A nanobody against a DUF1573 protein from Capnocytophaga canis

The surface covered by this nanobody had two parts: an extended loop rich in glutamate, and beside it a face of beta strands where hydrophobic side chains lay among polar ones. It belonged to a DUF1573 domain-containing protein from Capnocytophaga canis, of which our sequence may be a single domain. Every structure and every effect on binding that follows came from computational prediction, and none was measured.

The target sequence: MSYKYFLIFLFLLISCQEKKTKTGSVKQASRSVEYEVSEGVLEPKRNRIKIQNVKKGERLVQRFILSNTGTEMVRILGNDASCNCTEVLISKKEIQPTDTISVQMIIETSDKEVGNHNVNTVLTTNGKQKFYNLEIDFTVVTND

The starting nanobody: EVQLVESGGGLVQAGGSLRLSCVASGINVGSHDMAWYRQPPGNERDWVATISREYIIRADSVKGRFTVSRDNAKNTLYLQMNSLEPEDTATYYCWDFKHNIWGQGTLVTVSS

Predicted starting complex, target first:
């Protein structure tokens, strides 16, 4: 039994897993958290939704699906919605390889004028792509 | 209107230090996710670091050498660059992804 082959094999396995897990690791600090980069690839199925014939006061509920098509875990670090009319619910913030998450946007339309509107949320991640824009276009019509 | 203005670039010897500033107007840097990018000569823009109120993340190539911070009272984002290497030569940009606003950039040249 060769210690050289055992050490090389163990090092390669440990190095591959340690690099991937270290890339997604979180150090808890008293002030700000510093995250490691990830080689993971988060891919939205779509990044824009269009809705016609929205009645004023209607609550819109729309969902975006994102998949990790890379080989490392991707973490969503934050989200920032374009207006206070929008609530964003994210099912989980750590997305393993081959896994999916949903980002639900809930839009209150009571203060929206008749016509076309756009709202969005920006996701920030530690993956290969750092920022994602998820948009909803909708048209408000009169209530008969 | 959102506007970002970078400054503090220049010529520095390898091993030296520079502090870059990004002064913002029309947004509050303390409430937005902000980023530093750099564009080496003849190359694409590369991400350097992201900072928000709750988190920081830096590219592996700059860890231990670059520090990102901000001063909310001055509405200014900083990039402290230490132990500079010739491969750090680039035009440095701050970026507000939410508004898709870039600054004009500030050139950093590191001589060997």

Residues are numbered sequentially along each chain, with no antibody numbering scheme. At the start, the binder's CDR2 ran alongside the target's loop, with Glu54 and Ile56 making backbone hydrogen bonds to it, while the binder's Arg58 and Lys63 formed salt bridges with the target's Glu34 and Glu36. The binder's Ala35, Trp95 and Phe97 gathered around the target's Phe131. Each variant was made from the current lead and compared with it, beginning with this design.

1. With Asp33Asn, Ala35Gly and Ile56Val, the predicted affinity of the binder for the target fell sharply. In CDR1, Asp33 had hydrogen-bonded to the target's Thr124 and Ala35 had touched its Phe131, while Ile56 in CDR2 had paired with the target's backbone. The variant could not be placed reliably on the target. Glycine and valine each remove a little hydrophobic bulk, but with three mutations together we could not single out a cause.

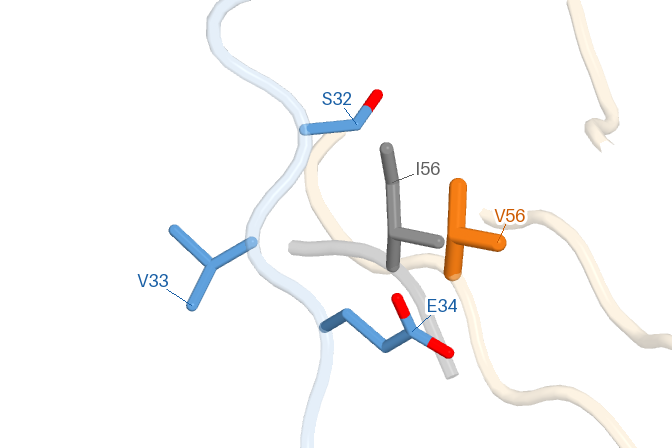
Ile56Val beside the target's Ser32, Val33 and Glu34, with the old side chain gray, the new one orange and the target's residues blue, as in all the close-ups. Here and below, any dashes link polar atoms that lie close in one sampled model; only those that persist from model to model count as bonds in the text.

2. With Ile56Asp, the binder was predicted to grip the target far worse. Ile56 had made backbone hydrogen bonds with the target's Val33 and Tyr35, and with aspartate no trustworthy complex emerged. Although those bonds do not involve the side chain, aspartate is poor at holding an extended backbone, and it would bring negative charge near the target's Glu34. Either could have disturbed the pairing.

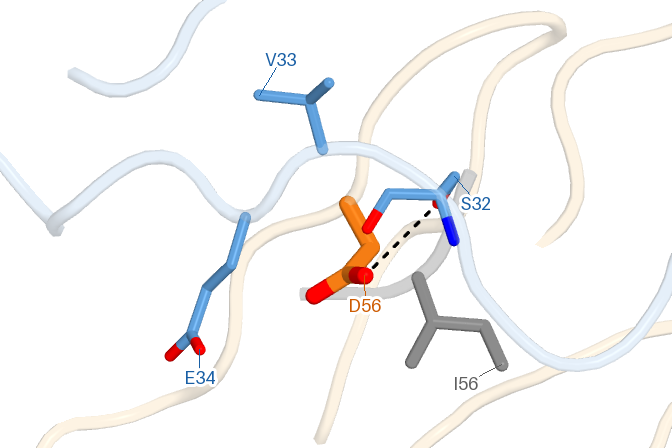
Ile56Asp with the target's Ser32, Val33 and Glu34.

3. For Asp33Pro and Tyr55Leu, the model expected binding to fall steeply. Tyr55 in CDR2 had rested against the target's Tyr35, Leu77 and Thr124, bridging the loop and the strands. Leucine offers less surface than that ring, and proline could not reproduce the side-chain hydrogen bond from Asp33 to the target's Thr124. The binding mode became uncertain, and either mutation might have been responsible.

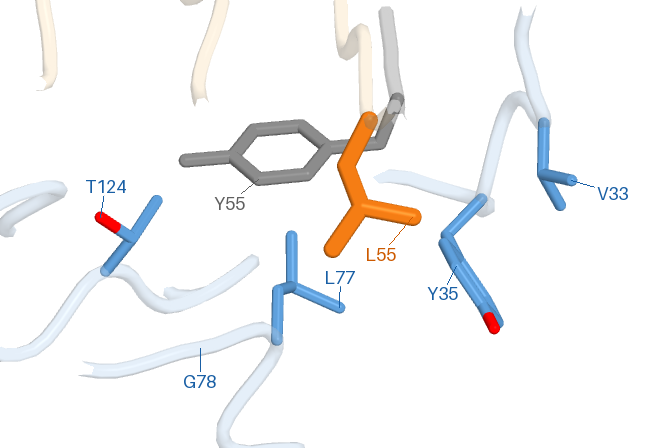
Tyr55Leu among the target's Val33, Tyr35, Leu77 and Thr124.

4. With Ile56Val and Ile57Pro, predicted affinity dropped a long way. Ile57 in CDR2 had lain across the target's Tyr35, Glu36, Val37 and Asn126, and the variant found no dependable position. Proline restricts the backbone and lacks an amide hydrogen, so it may have distorted the paired segment next door, though its effect was not separated from that of valine.

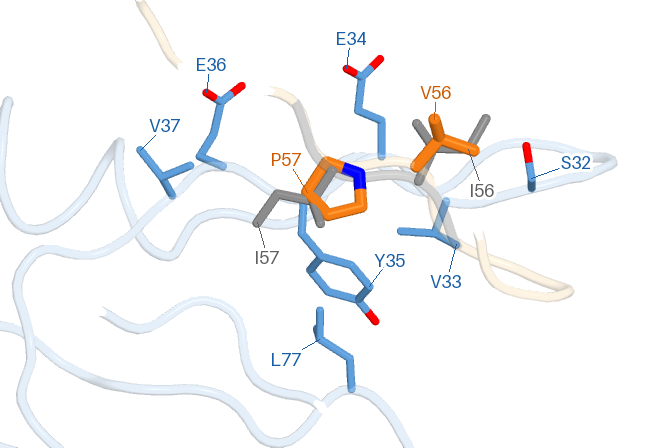
Ile57Pro and Ile56Val laid onto the earlier pose, beside the target's Ser32 to Val37 and Leu77.

5. With Ser52Val, the binder's modelled grip on the target was much worse. Ser52 in CDR2 had made no steady contact with the target, so lost contacts did not explain why the docking became unreliable. Perhaps a branched, nonpolar side chain crowded its neighbours or changed the shape of CDR2.

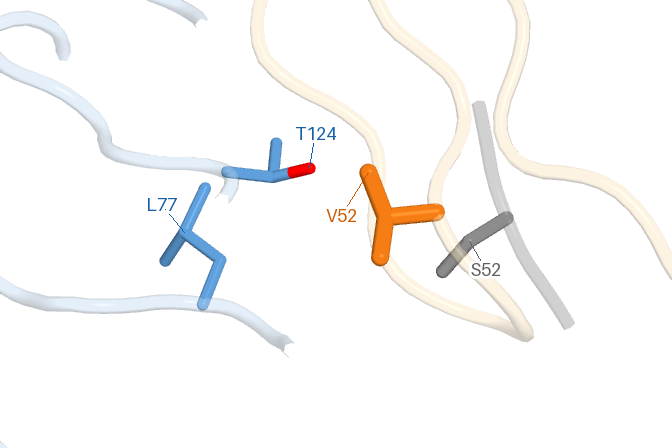
Ser52Val laid onto the earlier pose, near the target's Leu77 and Thr124.

6. For His32Phe, Tyr55Val and Phe97Asp, the model expected a large loss of binding. His32 in CDR1 had only grazed the target's Asp80, but Phe97 in CDR3 had covered its Val122, Phe131, Tyr132 and Asn133. No clear binding mode remained. Putting a charge on that largely hydrophobic patch while shrinking Tyr55 plausibly weakened both places at once.

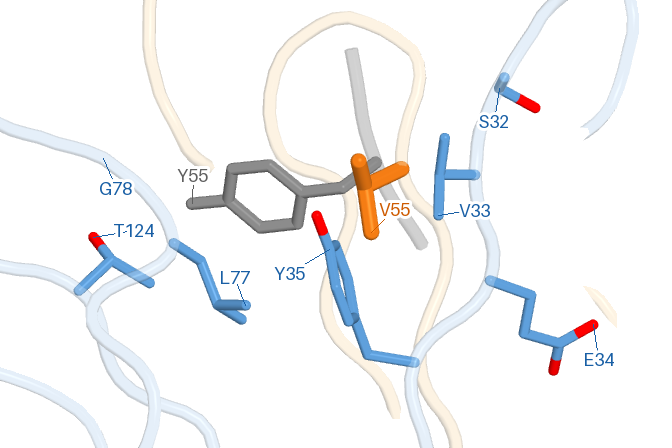
Tyr55Val laid onto the earlier pose, with target residues including Tyr35, Leu77 and Thr124.

7. With Ala35Leu, Glu54Asp and Arg58Tyr, the computed affinity fell heavily. Ala35 had sat against the target's Phe131, Glu54 had bonded through its backbone to the target's Val33, and Arg58 in CDR2 had paired with the target's Glu34. The complex was too uncertain to read. Leucine may have been too bulky, and tyrosine cannot form a salt bridge, but the shares of the three mutations were unknown. We still had the starting design as the current lead.

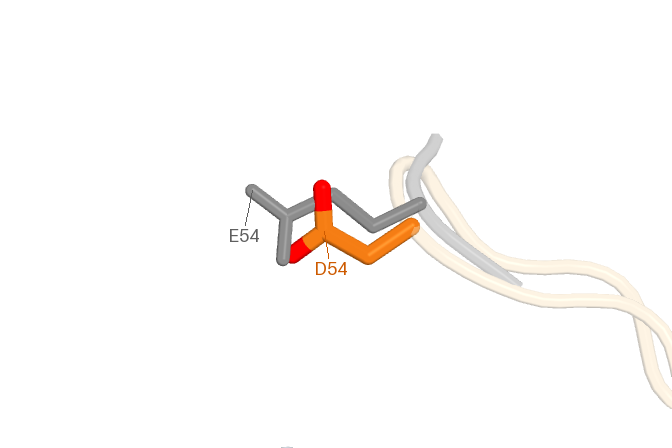
Glu54Asp laid onto the earlier pose, with no target residue close enough to be drawn.

8. With Tyr55Trp and Phe97Leu, the binder was predicted to grip the target better. Tryptophan kept the contacts with the target's Tyr35, Leu77 and Thr124 and added a hydrogen bond to the backbone of Leu77. Leucine touched only the target's Phe131, a smaller footprint than phenylalanine had. Elsewhere, the binder's framework Trp47 reached the target's Phe131 and its Ile57 reached the target's Leu77, while its Lys98 lost a salt bridge to the target's Asp80. The interface seemed to have settled more snugly, though neither mutation could claim the credit alone. This variant became the current lead.

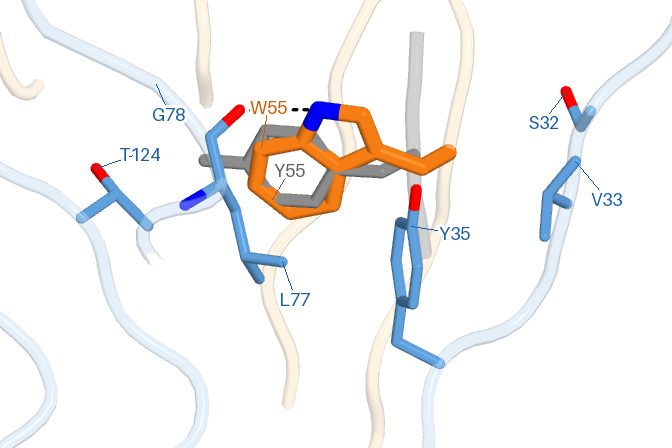
Tyr55Trp among target residues including Tyr35, Leu77 and Thr124.

9. For Arg58Tyr, the model expected binding to fall. The salt bridge with the target's Glu34 gave way to a simple contact between the ring and that glutamate. New contacts appeared, from the binder's Arg53 and Ile56 to the target's Ser32 and from its Leu97 to the target's Val122, but they did not compensate. Since this mutation stood alone, we could infer that positive charge mattered opposite this acidic loop.

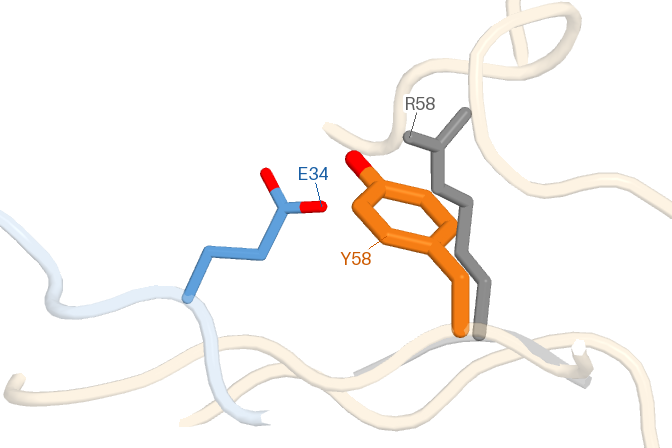
Arg58Tyr facing the target's Glu34.

10. With Leu97Ile, the predicted affinity rose. Leucine had touched only the target's Phe131, whereas isoleucine touched Val122 as well. The two side chains are isomers, so the gain probably came from shape: branching closer to the backbone seemed to fit this hydrophobic patch better. The current lead now carried Trp55 and Ile97.

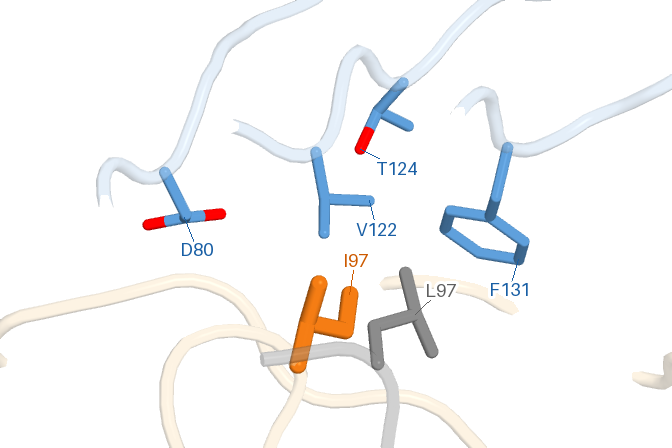
Leu97Ile with the target's Asp80, Val122, Thr124 and Phe131.

11. With Ser52Val, now on this lead, the binder was predicted to grip far worse. Serine again had no lasting target contact to lose, and again the variant could not be docked convincingly. The same result in two backgrounds suggested that valine was a poor fit for this part of CDR2, whatever the exact reason.

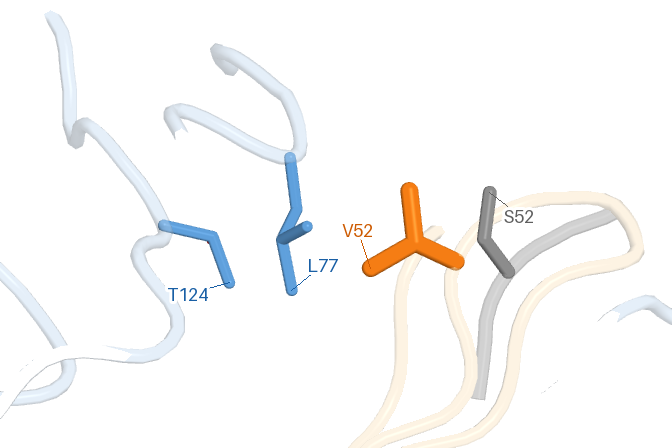
Ser52Val overlaid on the earlier pose, with the target's Leu77 and Thr124.

12. For Asp33Asn, Trp55Tyr and His99Ser, the model expected binding to rise. In the current lead, the binder's Asp33 had sat close to the target's Asp80, like charge against like charge. Asparagine, similar in size but neutral, rested against Asp80 and hydrogen-bonded to it, and the binder's Ile97 now reached it too. The restored Tyr55 kept the target's Tyr35 and Leu77 but lost Thr124 and tryptophan's hydrogen bond. Position 99 in CDR3 had no steady target contact before or after. Relief of repulsion was the likeliest explanation, although it was not isolated, and Asp33Asn had also been part of the unsuccessful first variant. All three mutations went into the current lead.

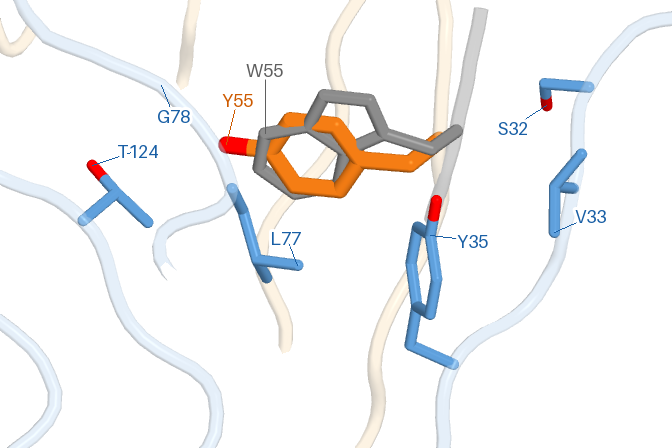
Trp55Tyr among target residues including Tyr35, Leu77 and Thr124.

13. With Met34Leu, Ser52Asn and Arg58Tyr, the computed affinity declined. Position 34 in the binder's CDR1 stayed clear of the target. Asn52 gained a hydrogen bond involving backbone with the target's Ser32, and Tyr55 regained the target's Thr124, but Tyr58 once more only leaned on the target's Glu34. The missing salt bridge was the natural suspect, given the ninth variant. Unlike valine, asparagine at position 52 left a well-defined complex, at least in this combination.

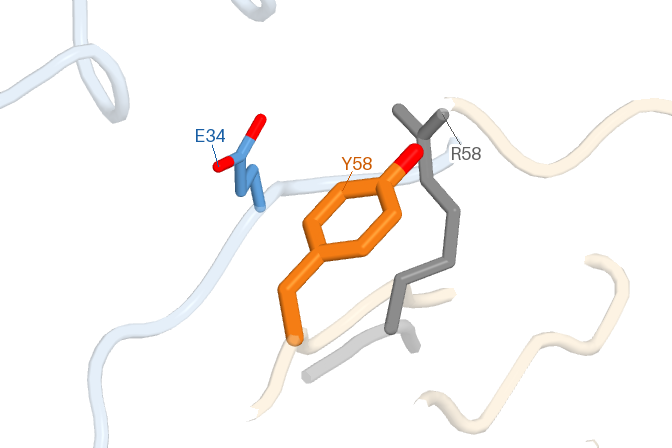
Arg58Tyr beside the target's Glu34.

14. With Arg53Lys, Ile56Tyr and Lys98Asn, the binder's predicted grip was much worse. In CDR2, Arg53 had only brushed the target's Arg31 and Ser32, whereas lysine made a hydrogen bond involving backbone with Ser32. Tyr56 kept the backbone pairing and added contact with the target's Glu34. In CDR3, Asn98 hydrogen-bonded to the target's Asp80, which lysine had merely touched, and Tyr55 of CDR2 bonded to the target's Thr124. Against these gains, the binder's Trp47 lost the target's Phe131 and its Ile97 lost the target's Asp80. Those losses, or the removal of positive charge near Asp80, may have contributed, but the contacts did not explain so large a drop.

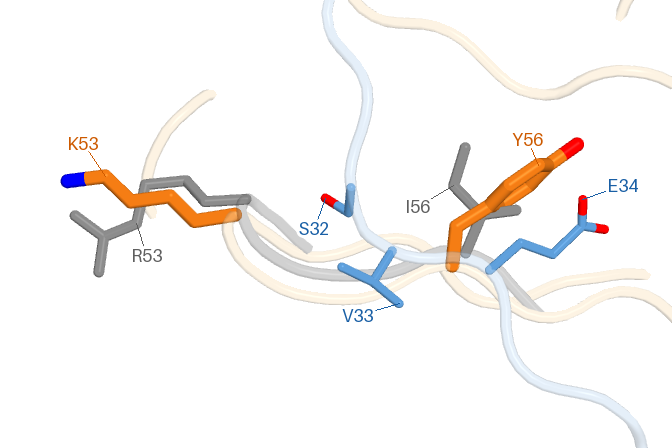
Ile56Tyr and Arg53Lys alongside the target's Ser32, Val33 and Glu34.

15. For Tyr55Ile, the model expected weaker binding. Isoleucine touched the same target residues as tyrosine, Tyr35 and Leu77, and the binder's Ser52 gained a hydrogen bond to the backbone of Leu77. The contacts therefore gave no obvious reason for the decline. A broad aromatic ring probably covered this spot more fully than a compact aliphatic side chain could.

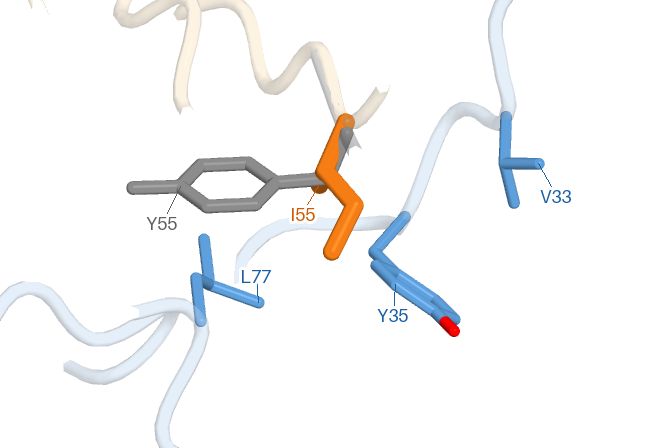
Tyr55Ile, with the old binder laid onto the new pose, near the target's Val33, Tyr35 and Leu77.

16. With Tyr55Arg and Arg58Asn, the predicted affinity fell sharply. Arginine put a flexible, charged chain where a ring had met the target's Tyr35 and Leu77, and asparagine removed the charge that had paired with the target's Glu34. The binder no longer had a reliable placement. Earlier single mutations had marked both positions as sensitive, so both may have contributed.

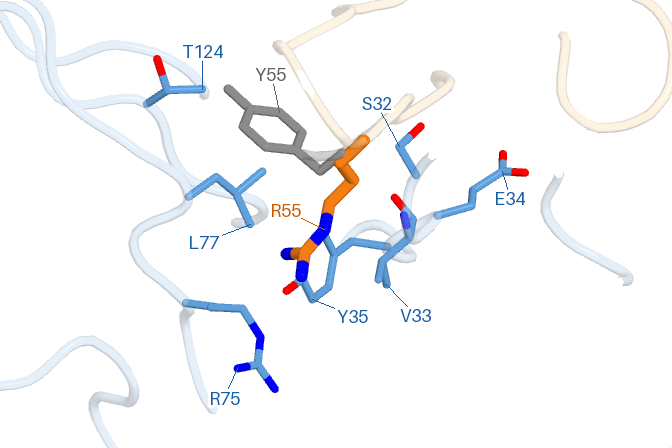
Tyr55Arg laid onto the earlier pose, with target residues including Tyr35, Arg75 and Leu77.

17. With Tyr55Thr and Ile97Tyr, the binder was expected to grip the target far worse. Tyr55 had met the target's Tyr35 and Leu77, and Ile97 had fitted against its Asp80, Val122 and Phe131. The new arrangement could not be resolved. Threonine was probably too small to replace the ring. Tyrosine may have crowded position 97, but phenylalanine had been accommodated there at the start, so size alone was a doubtful explanation.

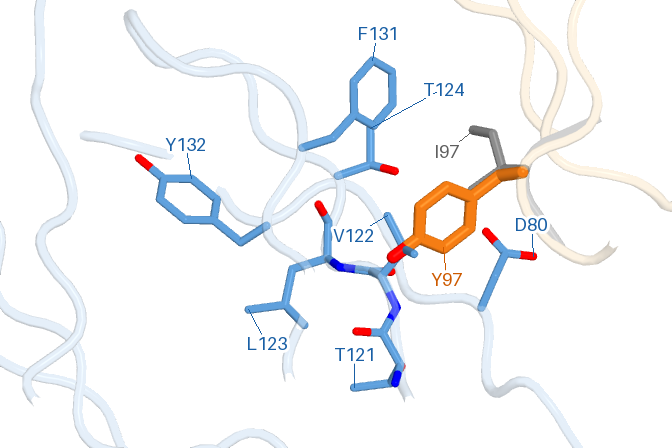
Ile97Tyr laid onto the earlier pose, with target residues including Asp80, Val122, Thr124 and Phe131.

The best design overall was the twelfth variant. It differed from the start by Asp33Asn, Phe97Ile and His99Ser, with position 55 back at tyrosine. Its interface was modelled with confidence, and its predicted binding was far better than that of the starting nanobody.

The final sequence: EVQLVESGGGLVQAGGSLRLSCVASGINVGSHNMAWYRQPPGNERDWVATISREYIIRADSVKGRFTVSRDNAKNTLYLQMNSLEPEDTATYYCWDIKSNIWGQGTLVTVSS

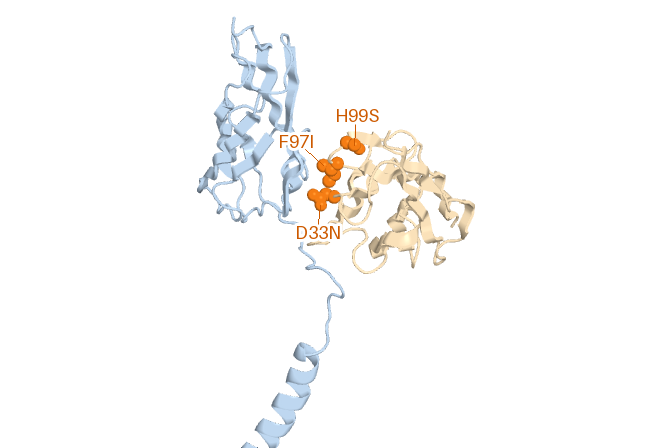
The whole final complex, with the target pale blue, the binder pale orange and the side chains that differ from the start as orange spheres.

So what did this target want from a binder? Along its acidic loop, the predictions favored an extended CDR2, with Glu54 and Ile56 bonded to the backbone of the target's Val33 and Tyr35 and Ile57 lying alongside. They favored an aromatic ring, tyrosine or tryptophan, at binder position 55, against the target's Tyr35 and Leu77. They also favored arginine at 58 opposite the target's Glu34, while the binder's Lys63, never varied, paired with the target's Glu36.

On the strand face, the predictions favored a hydrophobic cluster around the target's Phe131, made of the binder's Tyr37, Trp47, Trp95 and Ile97, with isoleucine preferred to leucine at 97. Next to the target's Asp80, they leaned toward a neutral hydrogen-bonding side chain such as asparagine at binder position 33, though that evidence came from a combination. The binder substitutions they most clearly disfavored were valine at 52, aspartate at 56, isoleucine at 55 and tyrosine at 58, with proline in CDR2 and charge at 55 or 97 also suspect.